# Side-chain changes in a minibinder against a plasmid-related protein

The target is a plasmid-related protein from Gammaproteobacteria.

Target sequence: MVPAGRVIVAADPTMSEWFESRAWIWLHYAVVKLGRGELFEAIGMLSFFREQVLGPMLYRRANLPQRGVRRIELHGIDPDGLLASTLATHDRDSVSMAIRMAVDAYIDLRADALPENIADDVALRAVLAMLKEYSERG

Starting binder sequence: DRRRRARRLVRSALGAAVDVVDRDDDGGRSRFERYERLVIILFPALRPAFRELGISDEELVRIVFDAAPRLV

Structure prediction before any mutation:
């Protein structure tokens, strides 16, 4: 394991496992809150997810030491606008789309260094199924 | 039926998982981090019993997440 403060952020398999074991849990939290109409909670989780997962993955893709979402715009490391696509207003459809975009962004970024134990069949299917169900009923 | 048994198992496991998380909590973790820890404990704890009942991992995930919102 590479000590903190000296970490080369490229392709660390333990980093990929860290993301995979947590990403679907946090995305599911957002979907549950969407389904309950707790839009502020879902928006809060999207912000947390950008900070803890998507931002660090963008820094990894850029081979820079991760800083959450800090300075993403200044470094130009999100040229496809993956983070911006996950922003939502306080509106059910906006939150639903933002969570979908967060799922897509995670899968896109995960491809840079796939985790050994991908749990995406079960967790991904559960997140997508609930997202569809809750977004349709409001 | 098996769904009622599954819900009882989840409720019992939820209580135990909350106790573990609360015992280890130093007060600095957000509710999002607490939710993550609860789910990480719950899934492996319930999976063998649910497989014995013939309940898929997909349904296990849905049952856990239908029950878990009261934790946060």
């Amino acid at each position: 394991m590479v000590p903190a403060g000296r970490v080369i952020v490229a392709a660390d398999p333990t980093m990929s496992e860290w993301f995979e074991s947590r990403a679907w849990i946090w995305l599911h939290y957002a979907v549950v809150k969407l389904g309950r109409g707790e839009l502020f909670e879902a928006i809060g989780m999207l912000s947390f997810f950008r900070e803890q997962v998507l931002g660090p993955m963008l820094y990894r893709r850029a081979n820079l030491p991760q800083r959450g979402v800090r300075r993403i715009e200044l470094h130009g490391i999100d040229p496809d606008g993956l983070l911006a696509s996950t922003l939502a207003t306080h509106d059910r459809d906006s939150v639903s789309m933002a969570i979908r975009m967060a799922v897509d962004a995670y899968i896109d970024l995960r491809a840079d260094a796939l985790p050994e134990n991908i749990a995406d069949d079960v967790a991904l299917r559960a997140v997508l199924a609930m997202l569809k169900e809750y977004s349709e009923r409001g | 039926d098996r769904r009622r048994r599954a819900r009882r198992l989840v409720r019992s496991a939820l209580g135990a998982a909350v106790d573990v998380v609360d015992r280890d909590d130093d007060g600095g973790r957000s509710r999002f981090e607490r939710y993550e820890r609860l789910v990480i404990i719950l899934f492996p704890a319930l999976r063998p019993a649910f497989r014995e009942l013939g309940i898929s991992d997909e349904e296990l995930v849905r049952i856990v997440f239908d029950a878990a919102p009261r934790l946060v």

All structures and binding effects here, however plausible, are computed rather than measured.

## 1. F65L and V72I

In the binder, F65 of helix 3 rests against target H28, and C-terminal V72 against target Y29. Engineered into the starting design, F65L and V72I are predicted to loosen binding.

The variant has no reliable pose, so its contacts cannot be read. Leucine may be a poor substitute for an aromatic ring beside histidine, but the two mutations cannot be separated here. Both are dropped.

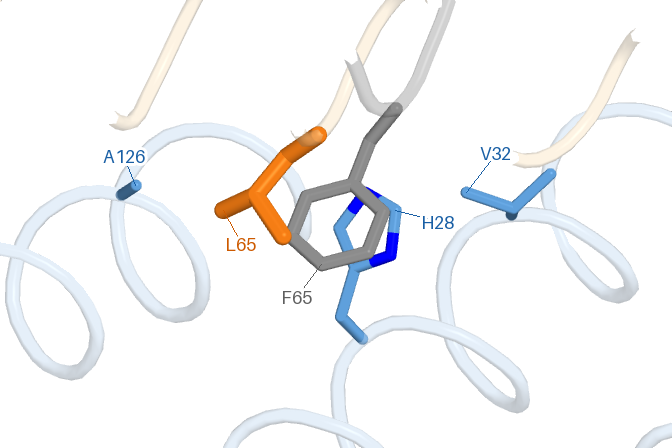
F65L near target H28, V32 and A126, with the old side chain gray, the new one orange and target residues blue. These views use one predicted model apiece and draw its polar contacts as dashes; some don't hold up in repeat predictions, and the text doesn't count them.

## 2. E36M and E58D

Binder E36, in helix 2, lies against target R22, I25 and W26 and forms a salt bridge with R22. Binder E58, in helix 3, touches target R125. The model suggests that E36M with E58D leaves affinity lower than before.

The variant's placement is uncertain. Methionine cannot form a salt bridge, and aspartate has less reach than glutamate, so either could be responsible. Neither is kept.

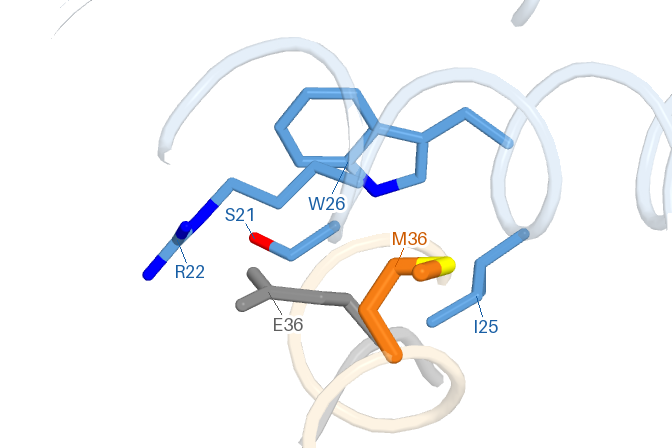
E36M, overlaid on the earlier design's pose, with target S21, R22, I25 and W26.

## 3. E58W

This mutation puts a large aromatic ring in place of the binder glutamate beside target R125. In predicted binding, E58W against the running best is about a tie.

The tryptophan only grazes target V122 and A126, so its bulk probably buys little packing. E58 stays.

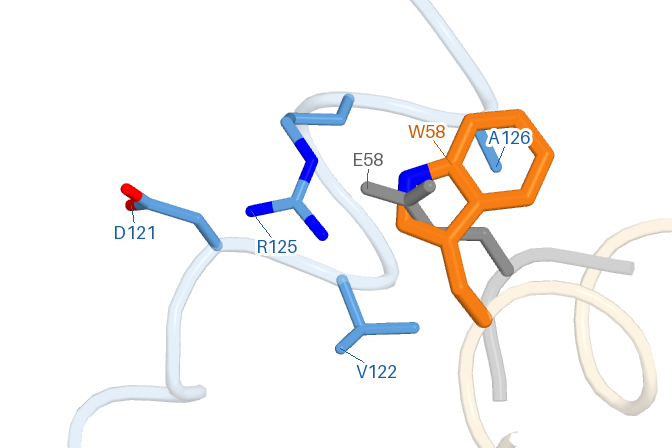
E58W with target D121, V122, R125 and A126.

## 4. I40Q

Binder I40, in helix 2, makes a hydrophobic contact with target I25. The I40Q variant is predicted to associate with the target more readily than the running best.

Glutamine hydrogen-bonds to the backbone of target S21, which suggests that this spot suits a polar partner. Elsewhere, binder F65 gains contact with target A126, and binder P69 a backbone hydrogen bond to target R36. This variant becomes the running best.

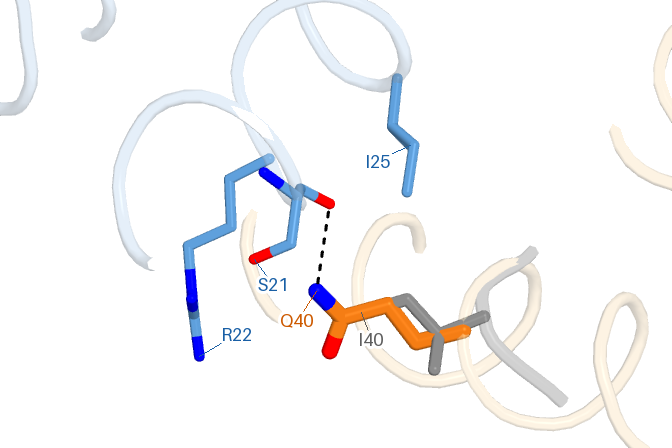
I40Q with target S21, R22 and I25.

## 5. S30T and F65A

Binder S30, in a loop, just brushes target F48. Binder F65 now sits against target H28, A123 and A126, with a backbone hydrogen bond to H28. With S30T and F65A, the predicted grip on the target is far looser than before.

No dependable pose emerges. Removing the ring probably leaves a gap between two target helices, although S30T may contribute. Both are discarded.

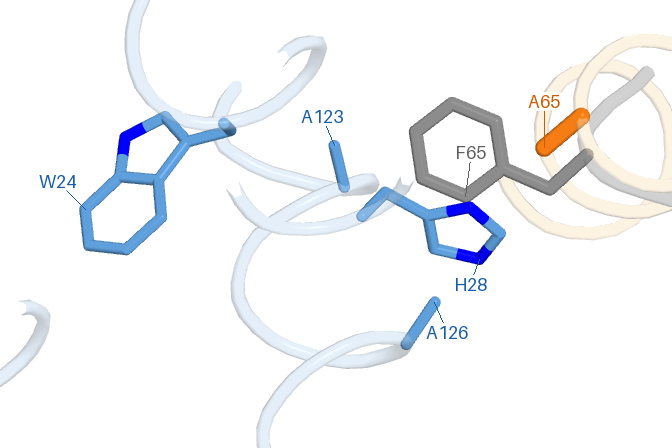
F65A with target W24, H28, A123 and A126.

## 6. F32M and F65Y

Binder F32, in helix 2, nestles among target Y29, G44, M45 and F48 and makes a backbone hydrogen bond with W26. Binder F65 spans target H28, A123 and A126. According to the structural model, F32M with F65Y greatly decreases binding.

The binding geometry is unresolved. Flexible methionine may fill the first site less well than a flat ring, and tyrosine's hydroxyl may not fit the second. The running best stands.

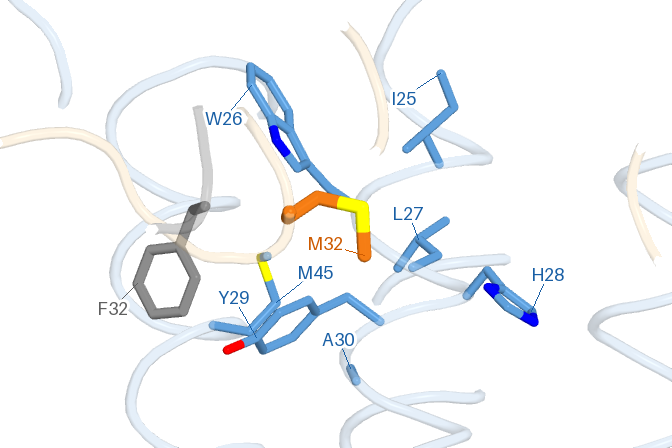
F32M, overlaid on the earlier design's pose, with target residues including W26, Y29 and M45.

## 7. Y35H

Binder Y35, in helix 2, lies across target I25 and Y29 and hydrogen-bonds to H28. Engineered into the running best, Y35H is expected to loosen binding.

The model cannot place this variant with confidence. Histidine is shorter and more polar, so it plausibly covers less surface and falls short of H28. Y35 is retained.

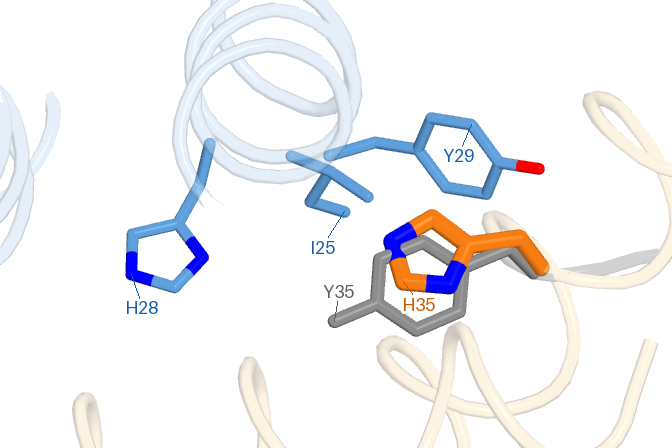
Y35H with target I25, H28 and Y29.

## 8. F65D

Here an acid replaces the binder ring that touches target H28, A123 and A126. The model suggests that F65D leaves affinity lower than before.

There is no trustworthy pose to inspect. A small, charged side chain probably cannot replace the ring's packing against these largely nonpolar surfaces. F65 stays.

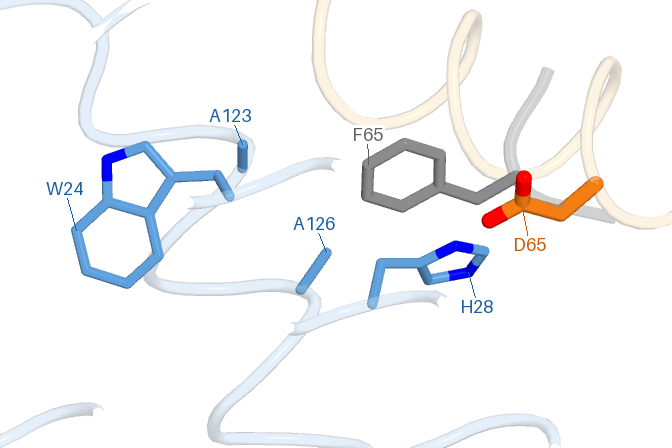
F65D, overlaid on the earlier design's pose, with target W24, H28, A123 and A126.

## 9. E33P and R70I

Binder E33, in helix 2, leans on target F48, while binder R70, in helix 3, skims target R36. In predicted binding, E33P with R70I against the running best gives a large advantage to the running best.

The variant finds no convincing pose. Proline lacks a backbone NH and may distort the helix beside binder F32, though R70I could also matter. Neither goes forward.

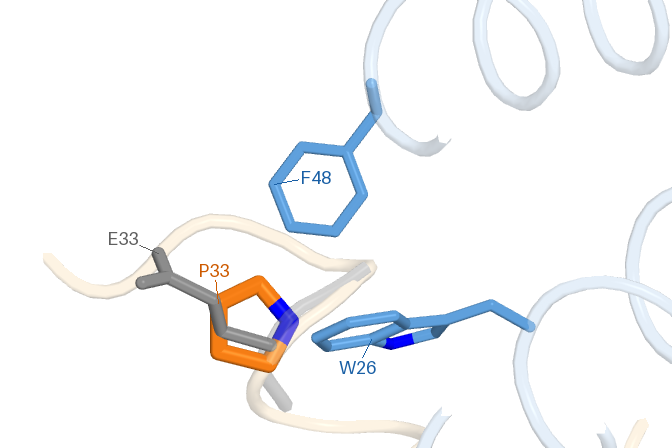
E33P with target W26 and F48.

## 10. Y35F and Q40E

Binder Y35 hydrogen-bonds to target H28 while covering I25 and Y29, and binder Q40 hydrogen-bonds to the target's S21 backbone. The variant with Y35F and Q40E is predicted to associate far less readily than the running best.

Its contacts cannot be assigned reliably. Phenylalanine lacks the hydroxyl and glutamate the amide NH₂, so lost hydrogen bonds are a reasonable explanation, with each mutation's share unknown. Both are dropped.

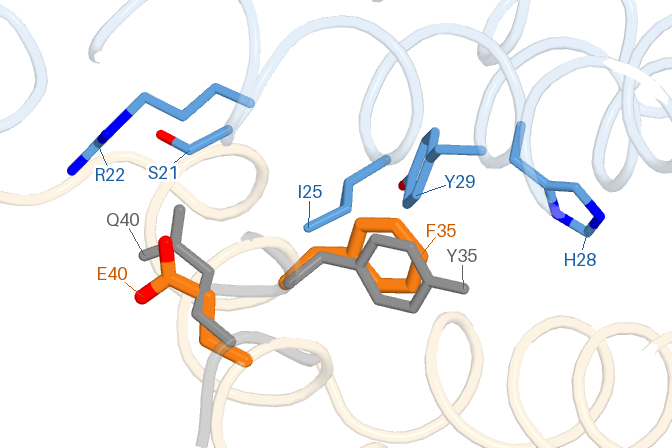
Y35F and Q40E with target S21, R22, I25, H28 and Y29.

## 11. R31P and R62L

Binder R31, at the start of helix 2, forms a salt bridge with target E41. Binder R62, in helix 3, has only a glancing contact with target A129. With R31P and R62L, the predicted grip is tighter than before.

P31 gives up the salt bridge and merely brushes target Y29, while L62 settles against target A126. Leucine suits a nonpolar surface, and proline is often comfortable at the very start of a helix, so either may help. Both join the running best.

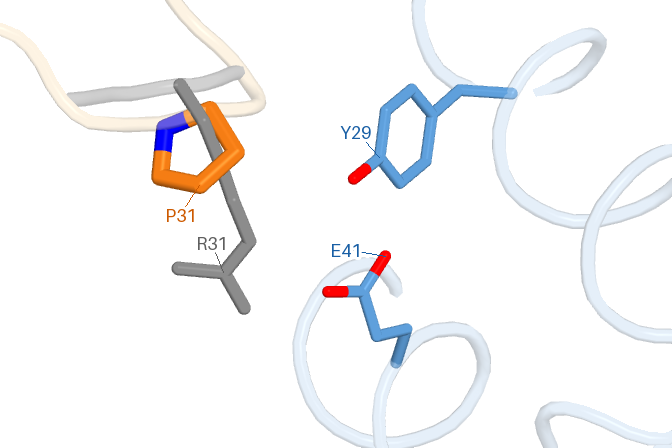
R31P with target Y29 and E41.

## 12. F65L

F65L now comes alone, replacing the binder ring that lies against target H28, A123 and A126. According to the structural model, it greatly decreases binding.

No credible pose is found. Since leucine is also hydrophobic, the likely lesson is that this site needs the size and flat shape of phenylalanine. F65 remains.

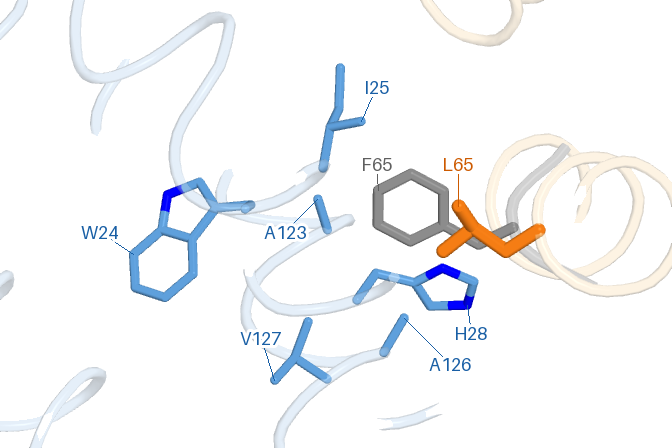
F65L with target W24, I25, H28, A123, A126 and V127.

## 13. F43L and V72I

Binder F43, in helix 2, has no lasting contact with the target. Binder V72 touches target Y29 and K33, with backbone hydrogen bonds to K33 and R36. Engineered into the running best, F43L and V72I are predicted to tighten binding.

I72 keeps those contacts and also reaches target V32, although binder L62 loses touch with target A126. L43 stays off the interface. Isoleucine's extra carbon may improve packing, but an indirect effect of F43L is possible. The result also points to F65L as the likelier problem in variant 1. F43L and V72I are carried forward.

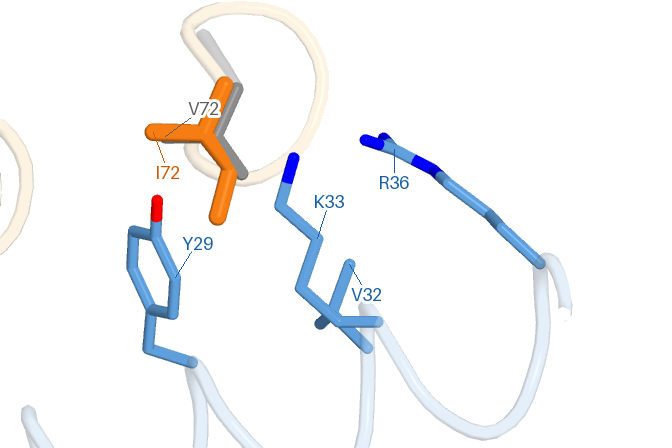
V72I with target Y29, V32, K33 and R36.

## 14. F32Q and F65L

Binder F32 occupies the site formed by target Y29, G44, M45 and F48, and binder F65 contacts target H28 and A123. The model suggests that F32Q with F65L leaves affinity far lower than before.

The pose is again unreliable. Polar glutamine seems ill suited to a hydrophobic site, but F65L alone already caused a large predicted loss, so this says little about position 32. Neither is kept.

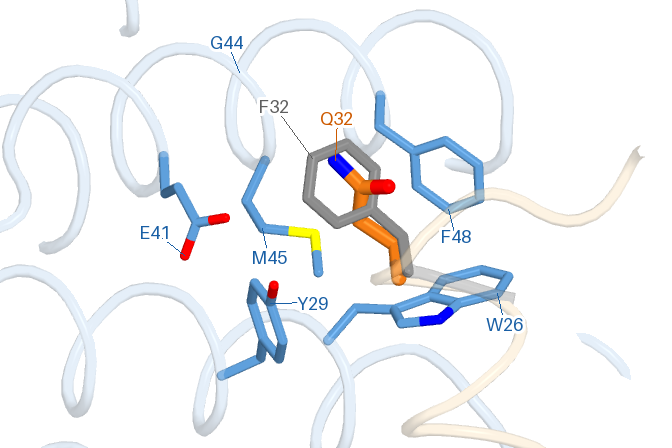
F32Q with target W26, Y29, E41, G44, M45 and F48.

## 15. A16E and D66R

Neither binder A16, in helix 1, nor binder D66, in helix 3, contacts the target consistently. In predicted binding, A16E with D66R against the running best gives the advantage to the variant.

R66 lies along target M130 and forms a salt bridge with target E133, while E16 stays out of contact. Binder Y35 gains packing against target H28, and binder F65 against M130. Binder E33, L62 and F65 lose contact with target F48, V122 and A123, respectively. Arginine's reach and positive charge offer the likeliest explanation, though D66R is not isolated. This variant becomes the running best.

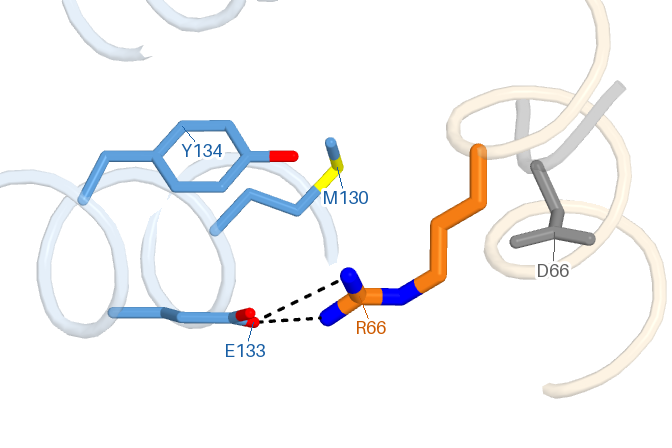
D66R with target M130, E133 and Y134.

## 16. E36M and R66K

Binder E36 touches target W26 and forms a salt bridge with R22. Binder R66 touches target M130 and pairs with E133. The variant with E36M and R66K is predicted to associate far less readily than the running best.

M36 still rests against R22 and W26 but has no charge to pair, and K66 makes no persistent contact despite being positive. The loss of both salt bridges probably explains the decline. Both mutations are discarded.

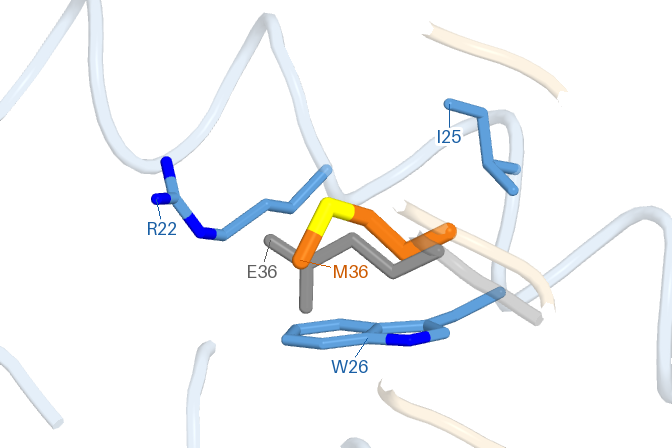
E36M with target R22, I25 and W26.

## What this target wants from a binder

The best design is variant 15, predicted to bind far better than the start and with a confidently modelled interface. It carries A16E, R31P, I40Q, F43L, R62L, D66R and V72I.

Final binder sequence: DRRRRARRLVRSALGEAVDVVDRDDDGGRSPFERYERLVQILLPALRPAFRELGISDEELVLIVFRAAPRLI

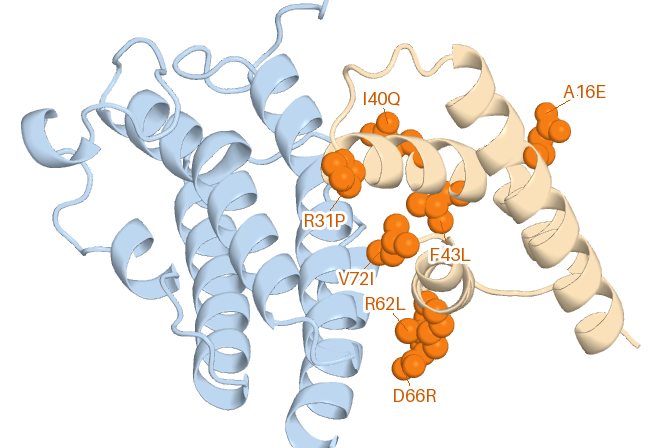
The whole final complex, with the target pale blue, the binder pale orange and side chains that differ from the start as orange spheres.

On binder helix 2, the predictions favor tyrosine at 35, covering target I25 and Y29 and hydrogen-bonding to H28, and glutamine at 40, reaching the target's S21 backbone. They also support phenylalanine at 32, against target Y29, G44, M45 and F48, and glutamate at 36, paired with target R22, although neither position was changed alone.

On helix 3, they favor phenylalanine at 65, against target H28, A126, V127 and M130. With less certainty, they favor arginine at 66 for target E133, leucine at 62 against target A126, and isoleucine at the binder's end, position 72, against target Y29 and K33. Binder V39, V61 and P69 add packing but were never varied.

The predictions argue against smaller or charged replacements for binder F65, histidine at 35, and changes that remove the hydrogen bonds at 35 and 40 or the salt bridges at 36 and 66. Proline is accepted at 31 but suspect at 33, further into the helix, and tryptophan at 58 brings no predicted gain.